Researcher: The target is a winged helix-turn-helix domain-containing protein from Pyrobaculum, and the binder is an 81-residue minibinder.
Target sequence: MDKLNNEHLLRLINQVFNDSIPWKIVKVLAQDHYGLTLRELARRVGVAPKTLYRHIERLEKAGVLEVHKPSPRIKLIKLTSKYLWVKDFLQLNPHGE
Starting binder, the first template: SEEKEEKEKAQEELLDRIAVLIDRGEVDAAFLLLLFLLSLLAKEKNFSASIAEKIRKVAVKLAKKMEEEERREEEEEEEEQ

Predicted structure:
């Protein structure tokens, strides 16, 4: 019975922030296990790389995401473990399909 | 019961802080603190309807302000070019 309240809140949050670039970034990264390049993330979020870079910098500083460089030419962006709960949230709201 | 009251009080304090940040125009900080609150709530199976309603109100207000800030930043970038 009380489980319904949690599901309603999570659905509302996704609906309210659906067009928010930082929320889109978090959602896309939550679905990717290996990390994404800046170009691929920008494509999936639907914004220019310049716009995305501004938000990545802010989210990295806040500890929401992290940037890994497995090689000098490759930069992968991943969600930090603290925020992986978003993946479970998306499983409760399949609208993003 | 006393533990539940302490958790709810902490949640309300975070919500009050988020609201202050929104009013001050600190939309990035408010969004990040809301994400933190949601991460805490994700560990809980249940939280009160009062908390849910307060979250709804701040989320709607915050999303509107974030959209306005994004538009302003895009306009500033275009002027610099």
């Amino acid at each position: 019975m009380d489980k319904l309240n949690n599901e309603h809140l999570l659905r509302l949050i996704n609906q309210v922030f659906n067009d928010s670039i930082p929320w889109k970034i978090v959602k896309v990264l939550a679905q990717d296990h290996y990390g994404l390049t800046l170009r691929e993330l920008a494509r999936r979020v639907g914004v220019a790389p310049k716009t995305l870079y501004r938000h990545i910098e802010r989210l990295e500083k806040a500890g929401v995401l992290e940037v890994h460089k497995p090689s000098p030419r490759i930069k992968l962006i991943k969600l930090t473990s603290k925020y992986l709960w978003v993946k479970d949230f998306l499983q409760l709201n399949p609208h993003g399909e | 019961s006393e533990e539940k009251e302490e958790k709810e009080k902490a949640q309300e304090e975070l919500l009050d802080r988020i609201a202050v940040l929104i009013d001050r125009g600190e939309v990035d900080a408010a969004f990040l603190l809301l994400l933190f609150l949601l991460s805490l709530l994700a560990k809980e199976k249940n939280f009160s309807a009062s908390i849910a309603e307060k979250i709804r109100k701040v989320a709607v207000k915050l999303a509107k302000k974030m959209e306005e800030e994004e538009r302003r930043e895009e306009e500033e970038e275009e002027e610099e070019q």
Both the structures and the outcomes here are computed: they come from a model's own scoring of the interface, and nothing has been measured at the bench. What does aspartate in place of Phe36 do, in the binder's helix 2?

Modeller: This mutant is predicted to strengthen binding, so it becomes the template. Phe36 has only a marginal contact with the target's Tyr83. Asp36 forms a salt bridge with the target's Lys82 and a hydrogen bond to Tyr83. The likely reason is charge: an acid suits a spot beside a lysine better than an aromatic ring with little to pack against.

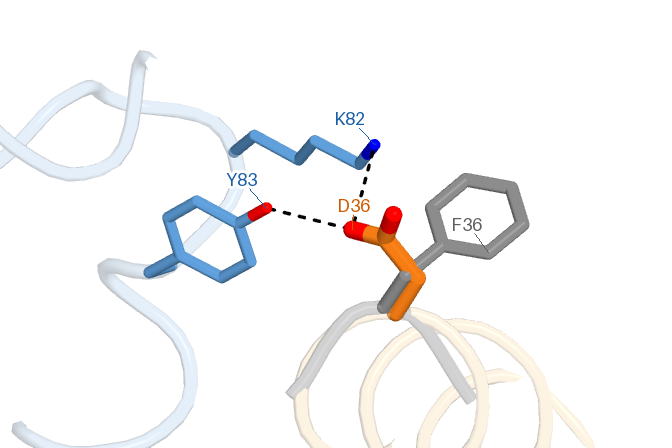
Close-up of aspartate in place of Phe36 with the target's Lys82 and Tyr83; the old side chain is gray, the new one orange and the target's residues blue. Here and below, any dashes link polar atoms that lie close in one sampled model; only those that persist from model to model count as bonds in the text.

Researcher: Next is helix 3 of the binder, with phenylalanine in place of Glu70.

Modeller: It is a poorer predicted binder, and the template stays. Glu70 packs against the target's Ile21, pairs with Arg54 and hydrogen-bonds to His55. Phe70 keeps Ile21 and adds Pro22, but it can only pack on His55 and has no charge to offer Arg54. The extra apolar contact probably doesn't repay the lost polar ones.

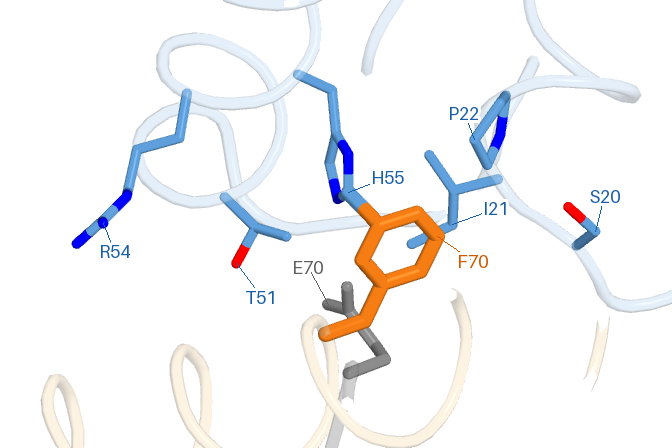
Close-up of phenylalanine in place of Glu70, with the target's Ser20, Ile21, Pro22, Thr51, Arg54 and His55.

Researcher: And the neighbouring position, with valine in place of Glu69?

Modeller: That change is predicted to be neutral, and it isn't carried forward. Neither Glu69 nor Val69 has a lasting contact with the target, which fits the flat result. The binder's Phe31 picks up a contact with the target's Val26 in this mutant, with no visible benefit.

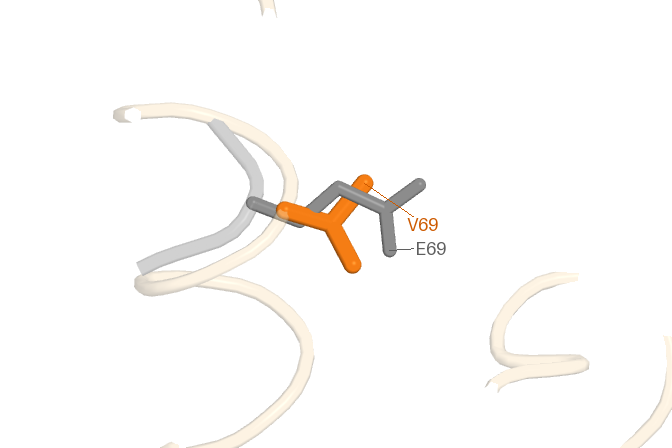
Close-up of valine in place of Glu69, where no target residue is close enough to be drawn.

Researcher: Further along helix 3, what about lysine in place of Glu77?

Modeller: The calculation disfavors it, so Glu77 remains. In the template, Glu77 packs on the target's Lys50, hydrogen-bonds to Thr51 and forms a salt bridge with Arg54. Lys77 still lies along Lys50, but now brings a positive charge close to Arg54. Repulsion in place of attraction is the probable cause, though some contacts made by the binder's Leu35 and Ala42 also disappear.

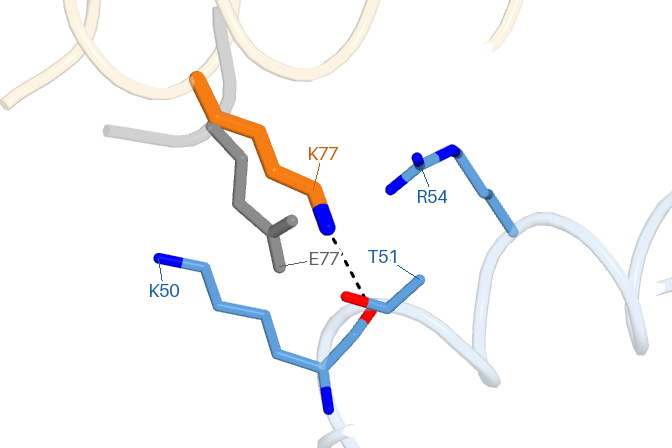
Close-up of lysine in place of Glu77, with the target's Lys50, Thr51 and Arg54.

Researcher: Back in helix 2, take methionine in place of Phe31.

Modeller: This one is predicted to weaken binding by a wide margin, and the template is unchanged. Phe31 packs on the target's Pro22, Trp23 and Leu59; Met31 holds on to Pro22 alone. Methionine is apolar too, so greasiness by itself doesn't seem to be enough here. The aromatic ring may be what matters beside Trp23. Two salt bridges elsewhere, from Asp28 and Glu80, are also lost.

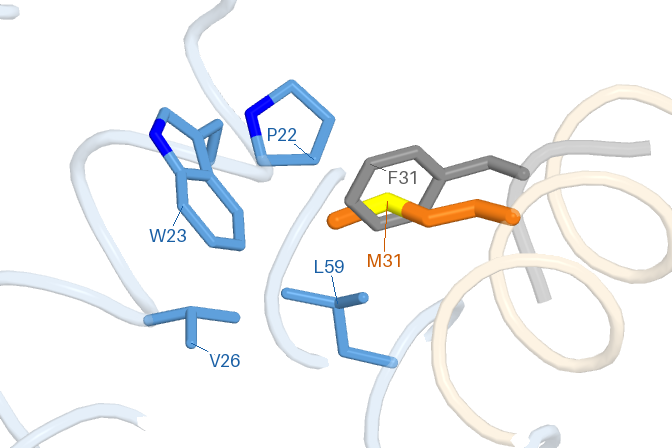
Close-up of methionine in place of Phe31, with the target's Pro22, Trp23, Val26 and Leu59.

Researcher: Near the start of helix 3, how does leucine in place of Ala52 fare?

Modeller: The mutant is a better predicted binder and becomes the new template, carrying Asp36 and Leu52 together. Ala52 is too small to do more than graze the target's His8 and Leu12. Leu52 packs on Leu4, Leu9 and Leu12, so a larger apolar side chain probably fills space among leucines. The gain comes even though the salt bridges from Asp28 and Glu80, and Asp36's hydrogen bond to Tyr83, are absent from this model.

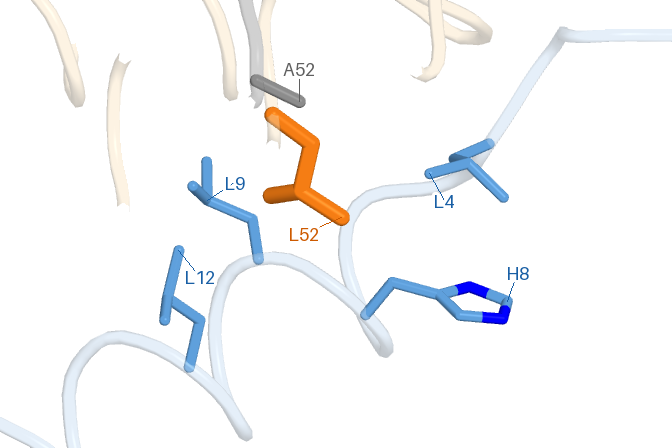
Close-up of leucine in place of Ala52, with the target's Leu4, His8, Leu9 and Leu12.

Researcher: Now lysine in place of Ala63, also in helix 3.

Modeller: It is predicted to be harmful, so Ala63 stays. Ala63 packs on the target's Val16 and Phe17. Lys63 gains a salt bridge with Asp19 and a hydrogen bond to the backbone of Val16, and still touches Phe17. On paper that looks like a richer set of contacts. A plausible reading is that placing a long, charged chain against an apolar patch costs more than the new polar contacts return.

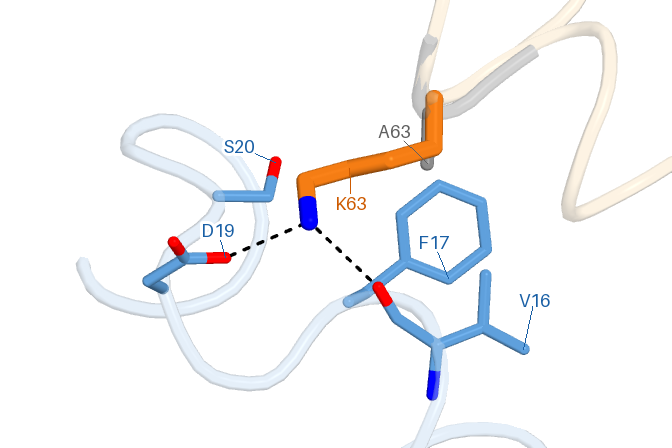
Close-up of lysine in place of Ala63, with the target's Val16, Phe17, Asp19 and Ser20.

Researcher: In the loop between helices 2 and 3, consider methionine in place of Phe47.

Modeller: Binding is predicted to weaken, and the template holds. Phe47 packs on the target's Leu4, Asn5 and Leu9, and its backbone hydrogen-bonds with the backbone of Leu4. Met47 keeps only Leu9. The smaller contact area of a side chain without a ring is a likely part of the loss. Ala42's backbone hydrogen bond to Asn6 goes as well.

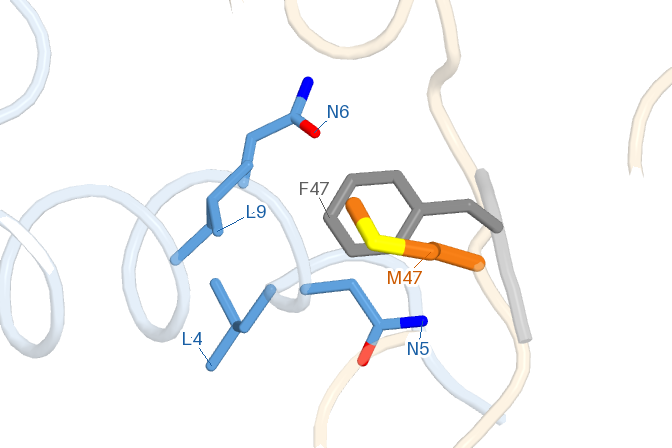
Close-up of methionine in place of Phe47, with the target's Leu4, Asn5, Asn6 and Leu9.

Researcher: The next mutant has four changes at once: histidine in place of Phe31, arginine in place of Leu35, tryptophan in place of Arg56 and tryptophan in place of Glu77.

Modeller: Together they are strongly disfavored by the calculation, and none is kept. In the template, Phe31 and Leu35 cover the target's Trp23, Arg56 lies on Leu12, and Glu77 pairs with Arg54. The model can't place the mutant reliably, so its new contacts can't be read. Putting polar side chains at both 31 and 35 may well hurt an apolar surface, but the four effects can't be separated.

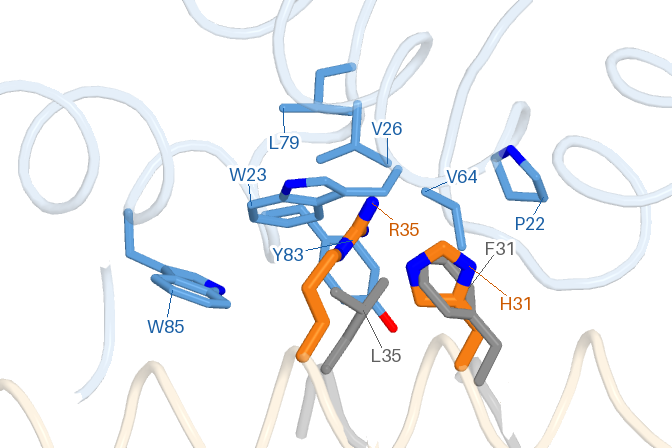
Close-up of arginine in place of Leu35 and histidine in place of Phe31, the mutant laid onto the template's pose, with the target's Pro22, Trp23, Val26, Val64, Leu79, Tyr83 and Trp85.

Researcher: A single change in helix 2, then: alanine in place of Ser39.

Modeller: Predicted binding is essentially unchanged, and Ser39 stays. Both side chains are small, and both pack on the target's Trp85. The serine's hydroxyl appears to add nothing that the calculation notices.

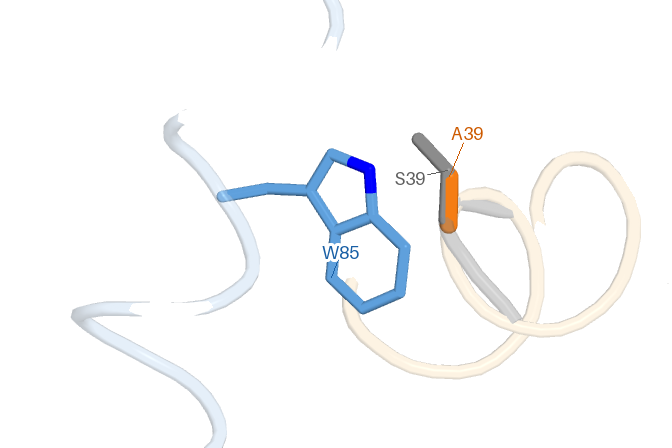
Close-up of alanine in place of Ser39, with the target's Trp85.

Researcher: What about helix 1, with arginine in place of Lys4?

Modeller: The change is predicted to be harmless, but it brings no gain and isn't adopted. Lys4 has no lasting contact with the target. Arg4 comes near the target's Lys3, a like charge, yet the prediction hardly moves. Since one positive side chain replaces another at the edge of the complex, a small effect is unsurprising.

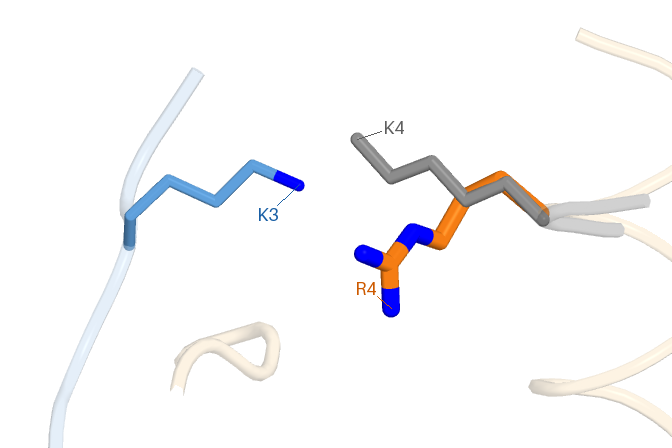
Close-up of arginine in place of Lys4, with the target's Lys3.

Researcher: On helix 3, try glutamine in place of Glu73.

Modeller: This mutant is predicted to bind about as well as the template, which stays as it is. Glu73 packs on the target's Arg54 and forms salt bridges with Arg54 and Arg58. Gln73 is similar in size and still packs on Arg54, but has no charge, so both salt bridges go. Those salt bridges seem to count for little in the prediction, perhaps because the packing survives.

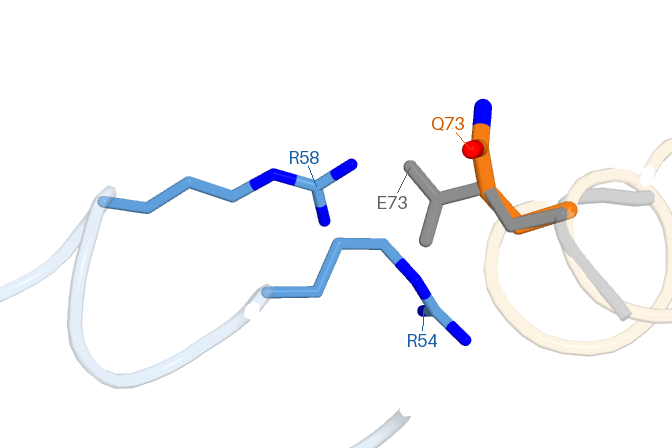
Close-up of glutamine in place of Glu73, with the target's Arg54 and Arg58.

Researcher: Then phenylalanine in place of Ala59, in the same helix.

Modeller: It is a poorer predicted binder, and Ala59 remains. Ala59 fits against the target's Val16 and Phe17. Phe59 reaches Leu12 and Ile13 as well as Phe17, but no longer packs on Val16, while the binder's Leu52 loses Leu9. The contact list doesn't fully explain the drop. One possibility is that the ring is too bulky for a place where alanine fits closely.

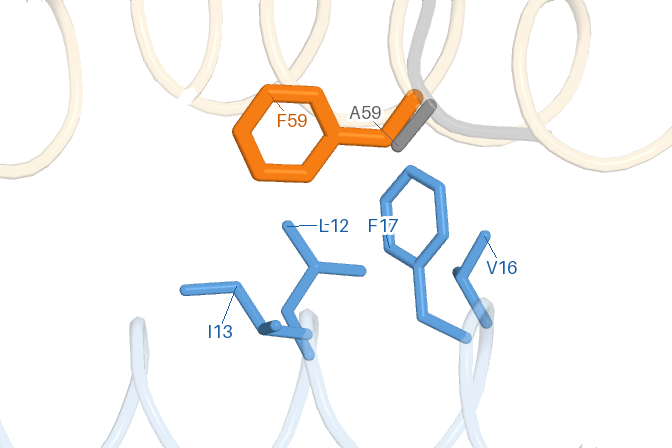
Close-up of phenylalanine in place of Ala59, with the target's Leu12, Ile13, Val16 and Phe17.

Researcher: Position 70 again, this time with aspartate in place of Glu70.

Modeller: That is predicted to be highly deleterious, and Glu70 is retained. Asp70 keeps the negative charge and the salt bridge with the target's Arg54, and adds one with Arg58. It loses the packing on Ile21 and the hydrogen bond to His55. The shorter side chain is the likely culprit. Phe70 lost that same hydrogen bond, so charge alone doesn't satisfy this position, and neither does bulk alone.

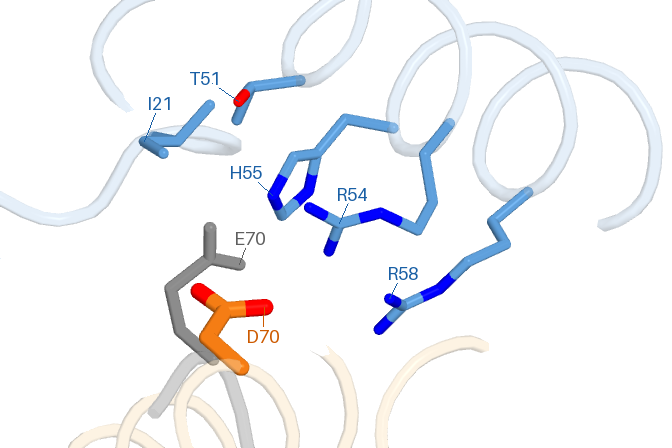
Close-up of aspartate in place of Glu70, with the target's Ile21, Thr51, Arg54, His55 and Arg58.

Researcher: In the loop, serine in place of Asn46?

Modeller: No real difference is predicted, so Asn46 stays. It packs on the target's Lys3, whereas the smaller Ser46 makes only slight contact with Lys3 and Leu4. Little appears to depend on this side chain.

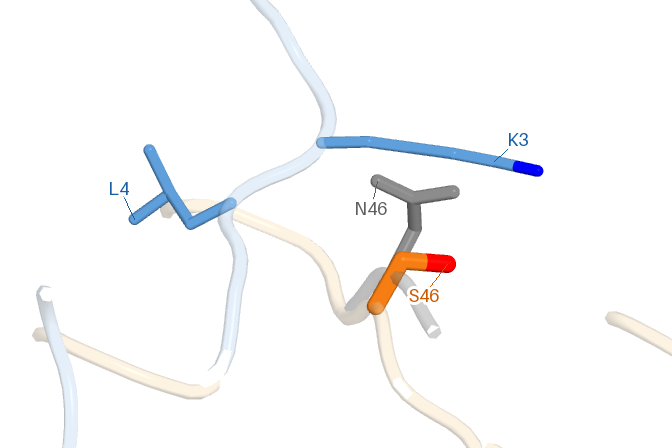
Close-up of serine in place of Asn46, with the target's Lys3 and Leu4.

Researcher: Another four changes made together: tryptophan in place of Leu35, valine in place of Ser39, leucine in place of Ser48 and alanine in place of Leu52.

Modeller: The combination is predicted to weaken binding severely, and the template doesn't change. Leu35 packs on the target's Trp23 and Tyr83, Ser39 on Trp85, and Leu52 on Leu4, Leu9 and Leu12, while Ser48 has only a glancing contact with Asp2. No reliable placement emerges for the mutant. Alanine at 52 reverses a change that was favored on its own, so it may contribute, but the share of each can't be assigned.

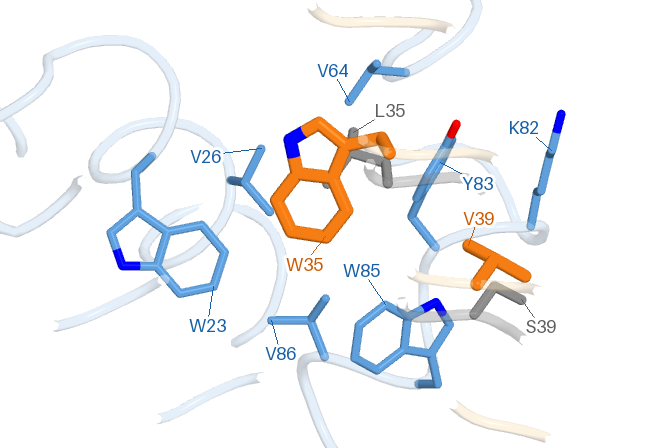
Close-up of tryptophan in place of Leu35 and valine in place of Ser39, with the target's Trp23, Val26, Val64, Lys82, Tyr83, Trp85 and Val86.

Researcher: Helix 3 once more, with alanine in place of Val60.

Modeller: The calculation disfavors this change, and Val60 is kept. Val60 packs on the target's Val16, and Ala60 scarcely reaches it. Lost apolar contact is the simplest explanation. The binder's Met66 also gives up its contact with Phe17.

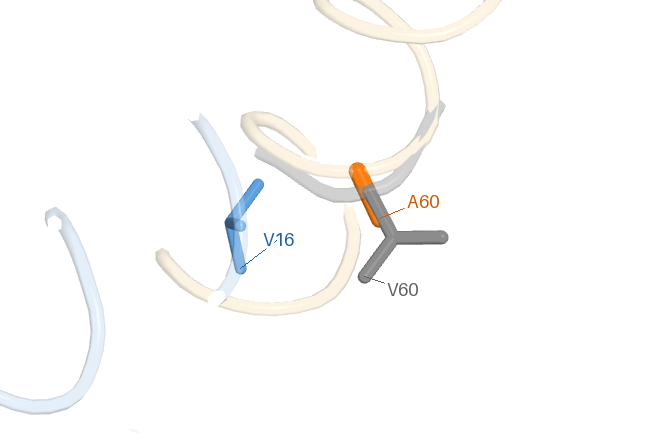
Close-up of alanine in place of Val60, with the target's Val16.

Researcher: Four changes again: alanine in place of Leu32, histidine in place of Ser39, threonine in place of Ala42 and glycine in place of Lys45.

Modeller: As a set they are predicted to be beneficial, and all four enter the template. Leu32 packs on the target's Ala62 and Tyr83; Ala32 gives up that packing, but its backbone hydrogen-bonds to Tyr83. His39 stays on Trp85, as Ser39 did. Thr42 keeps the backbone hydrogen bond to Asn6 and adds packing on Asn6 and Phe89. Position 45, in the loop, has only faint contacts either way. Phe31 also gains Val26 and Leu59. Which change earns the improvement is unknown.

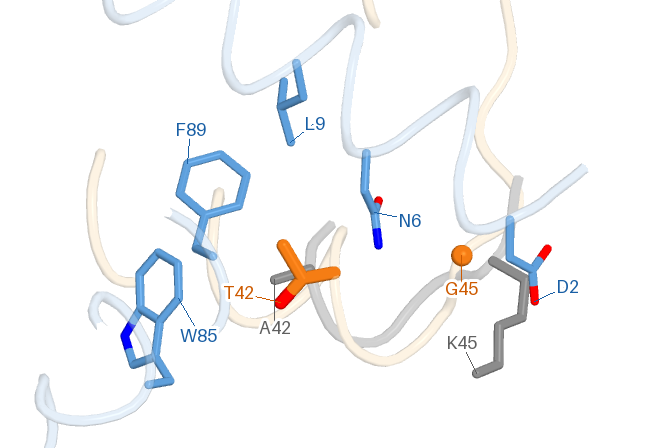
Close-up of threonine in place of Ala42 and glycine in place of Lys45, with the target's Asp2, Asn6, Leu9, Trp85 and Phe89.

Researcher: Now valine in place of the new Thr42.

Modeller: It is predicted to be neutral, and Thr42 stays. Val42 keeps the backbone hydrogen bond to Asn6 and the packing on Asn6 and Phe89, and adds Trp85. The two side chains are close in size, so the threonine's hydroxyl doesn't appear to be essential.

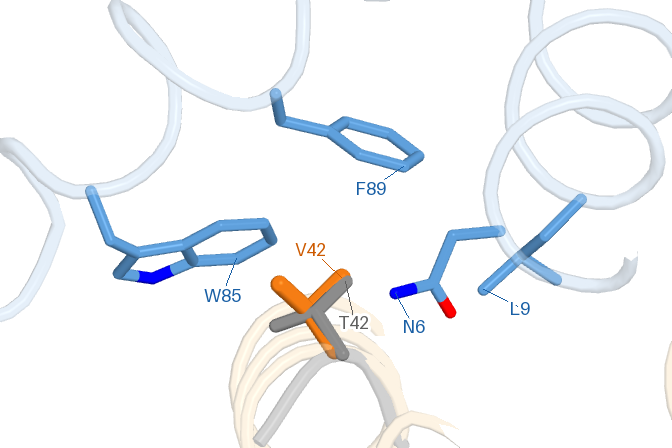
Close-up of valine in place of Thr42, with the target's Asn6, Leu9, Trp85 and Phe89.

Researcher: Which design is the overall best, and how does it compare with the start?

Modeller: It is the template with Ala32, Asp36, His39, Thr42, Gly45 and Leu52, and it is predicted to bind far more strongly than the starting design.
Best design: SEEKEEKEKAQEELLDRIAVLIDRGEVDAAFALLLDLLHLLTKEGNFSASILEKIRKVAVKLAKKMEEEERREEEEEEEEQ

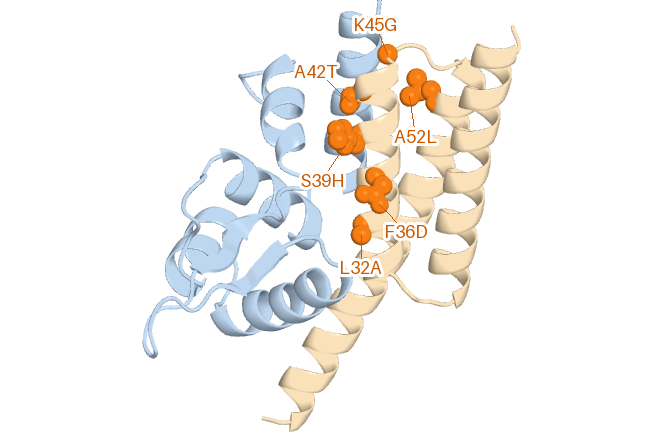
The whole final complex, with the target in pale blue, the binder in pale orange and the side chains that differ from the start as orange spheres.

Researcher: What does this target want from a binder?

Modeller: The predictions favor an apolar core with acids placed beside the target's basic residues. Phe31 is central to that core, on the target's Pro22 and Trp23: methionine there is heavily penalized, and histidine appears only in a failed combination. Phe47 in the loop also does better than methionine.

On helix 3, side-chain size matters. Leucine is favored over alanine at 52, beside Leu9 and Leu12, and valine over alanine at 60, against Val16. Next to Phe17, alanine is preferred at 59 over phenylalanine and at 63 over lysine.

Among the acids, Asp36 suits Lys82 and Tyr83. Glu70 needs both its charge and its length, to reach Arg54 and His55. Glu77 shouldn't become lysine near Arg54. Yet a salt bridge isn't valuable everywhere, since glutamine does as well as glutamate at 73.

Positions 4, 46 and 69 tolerate the single changes tried, as does 39 with alanine and 42 with valine. The benefit of Ala32, His39, Thr42 and Gly45 is known only for the group. The things to avoid are trimming the apolar contacts, crowding the alanines at 59 and 63, and setting positive charge against Arg54.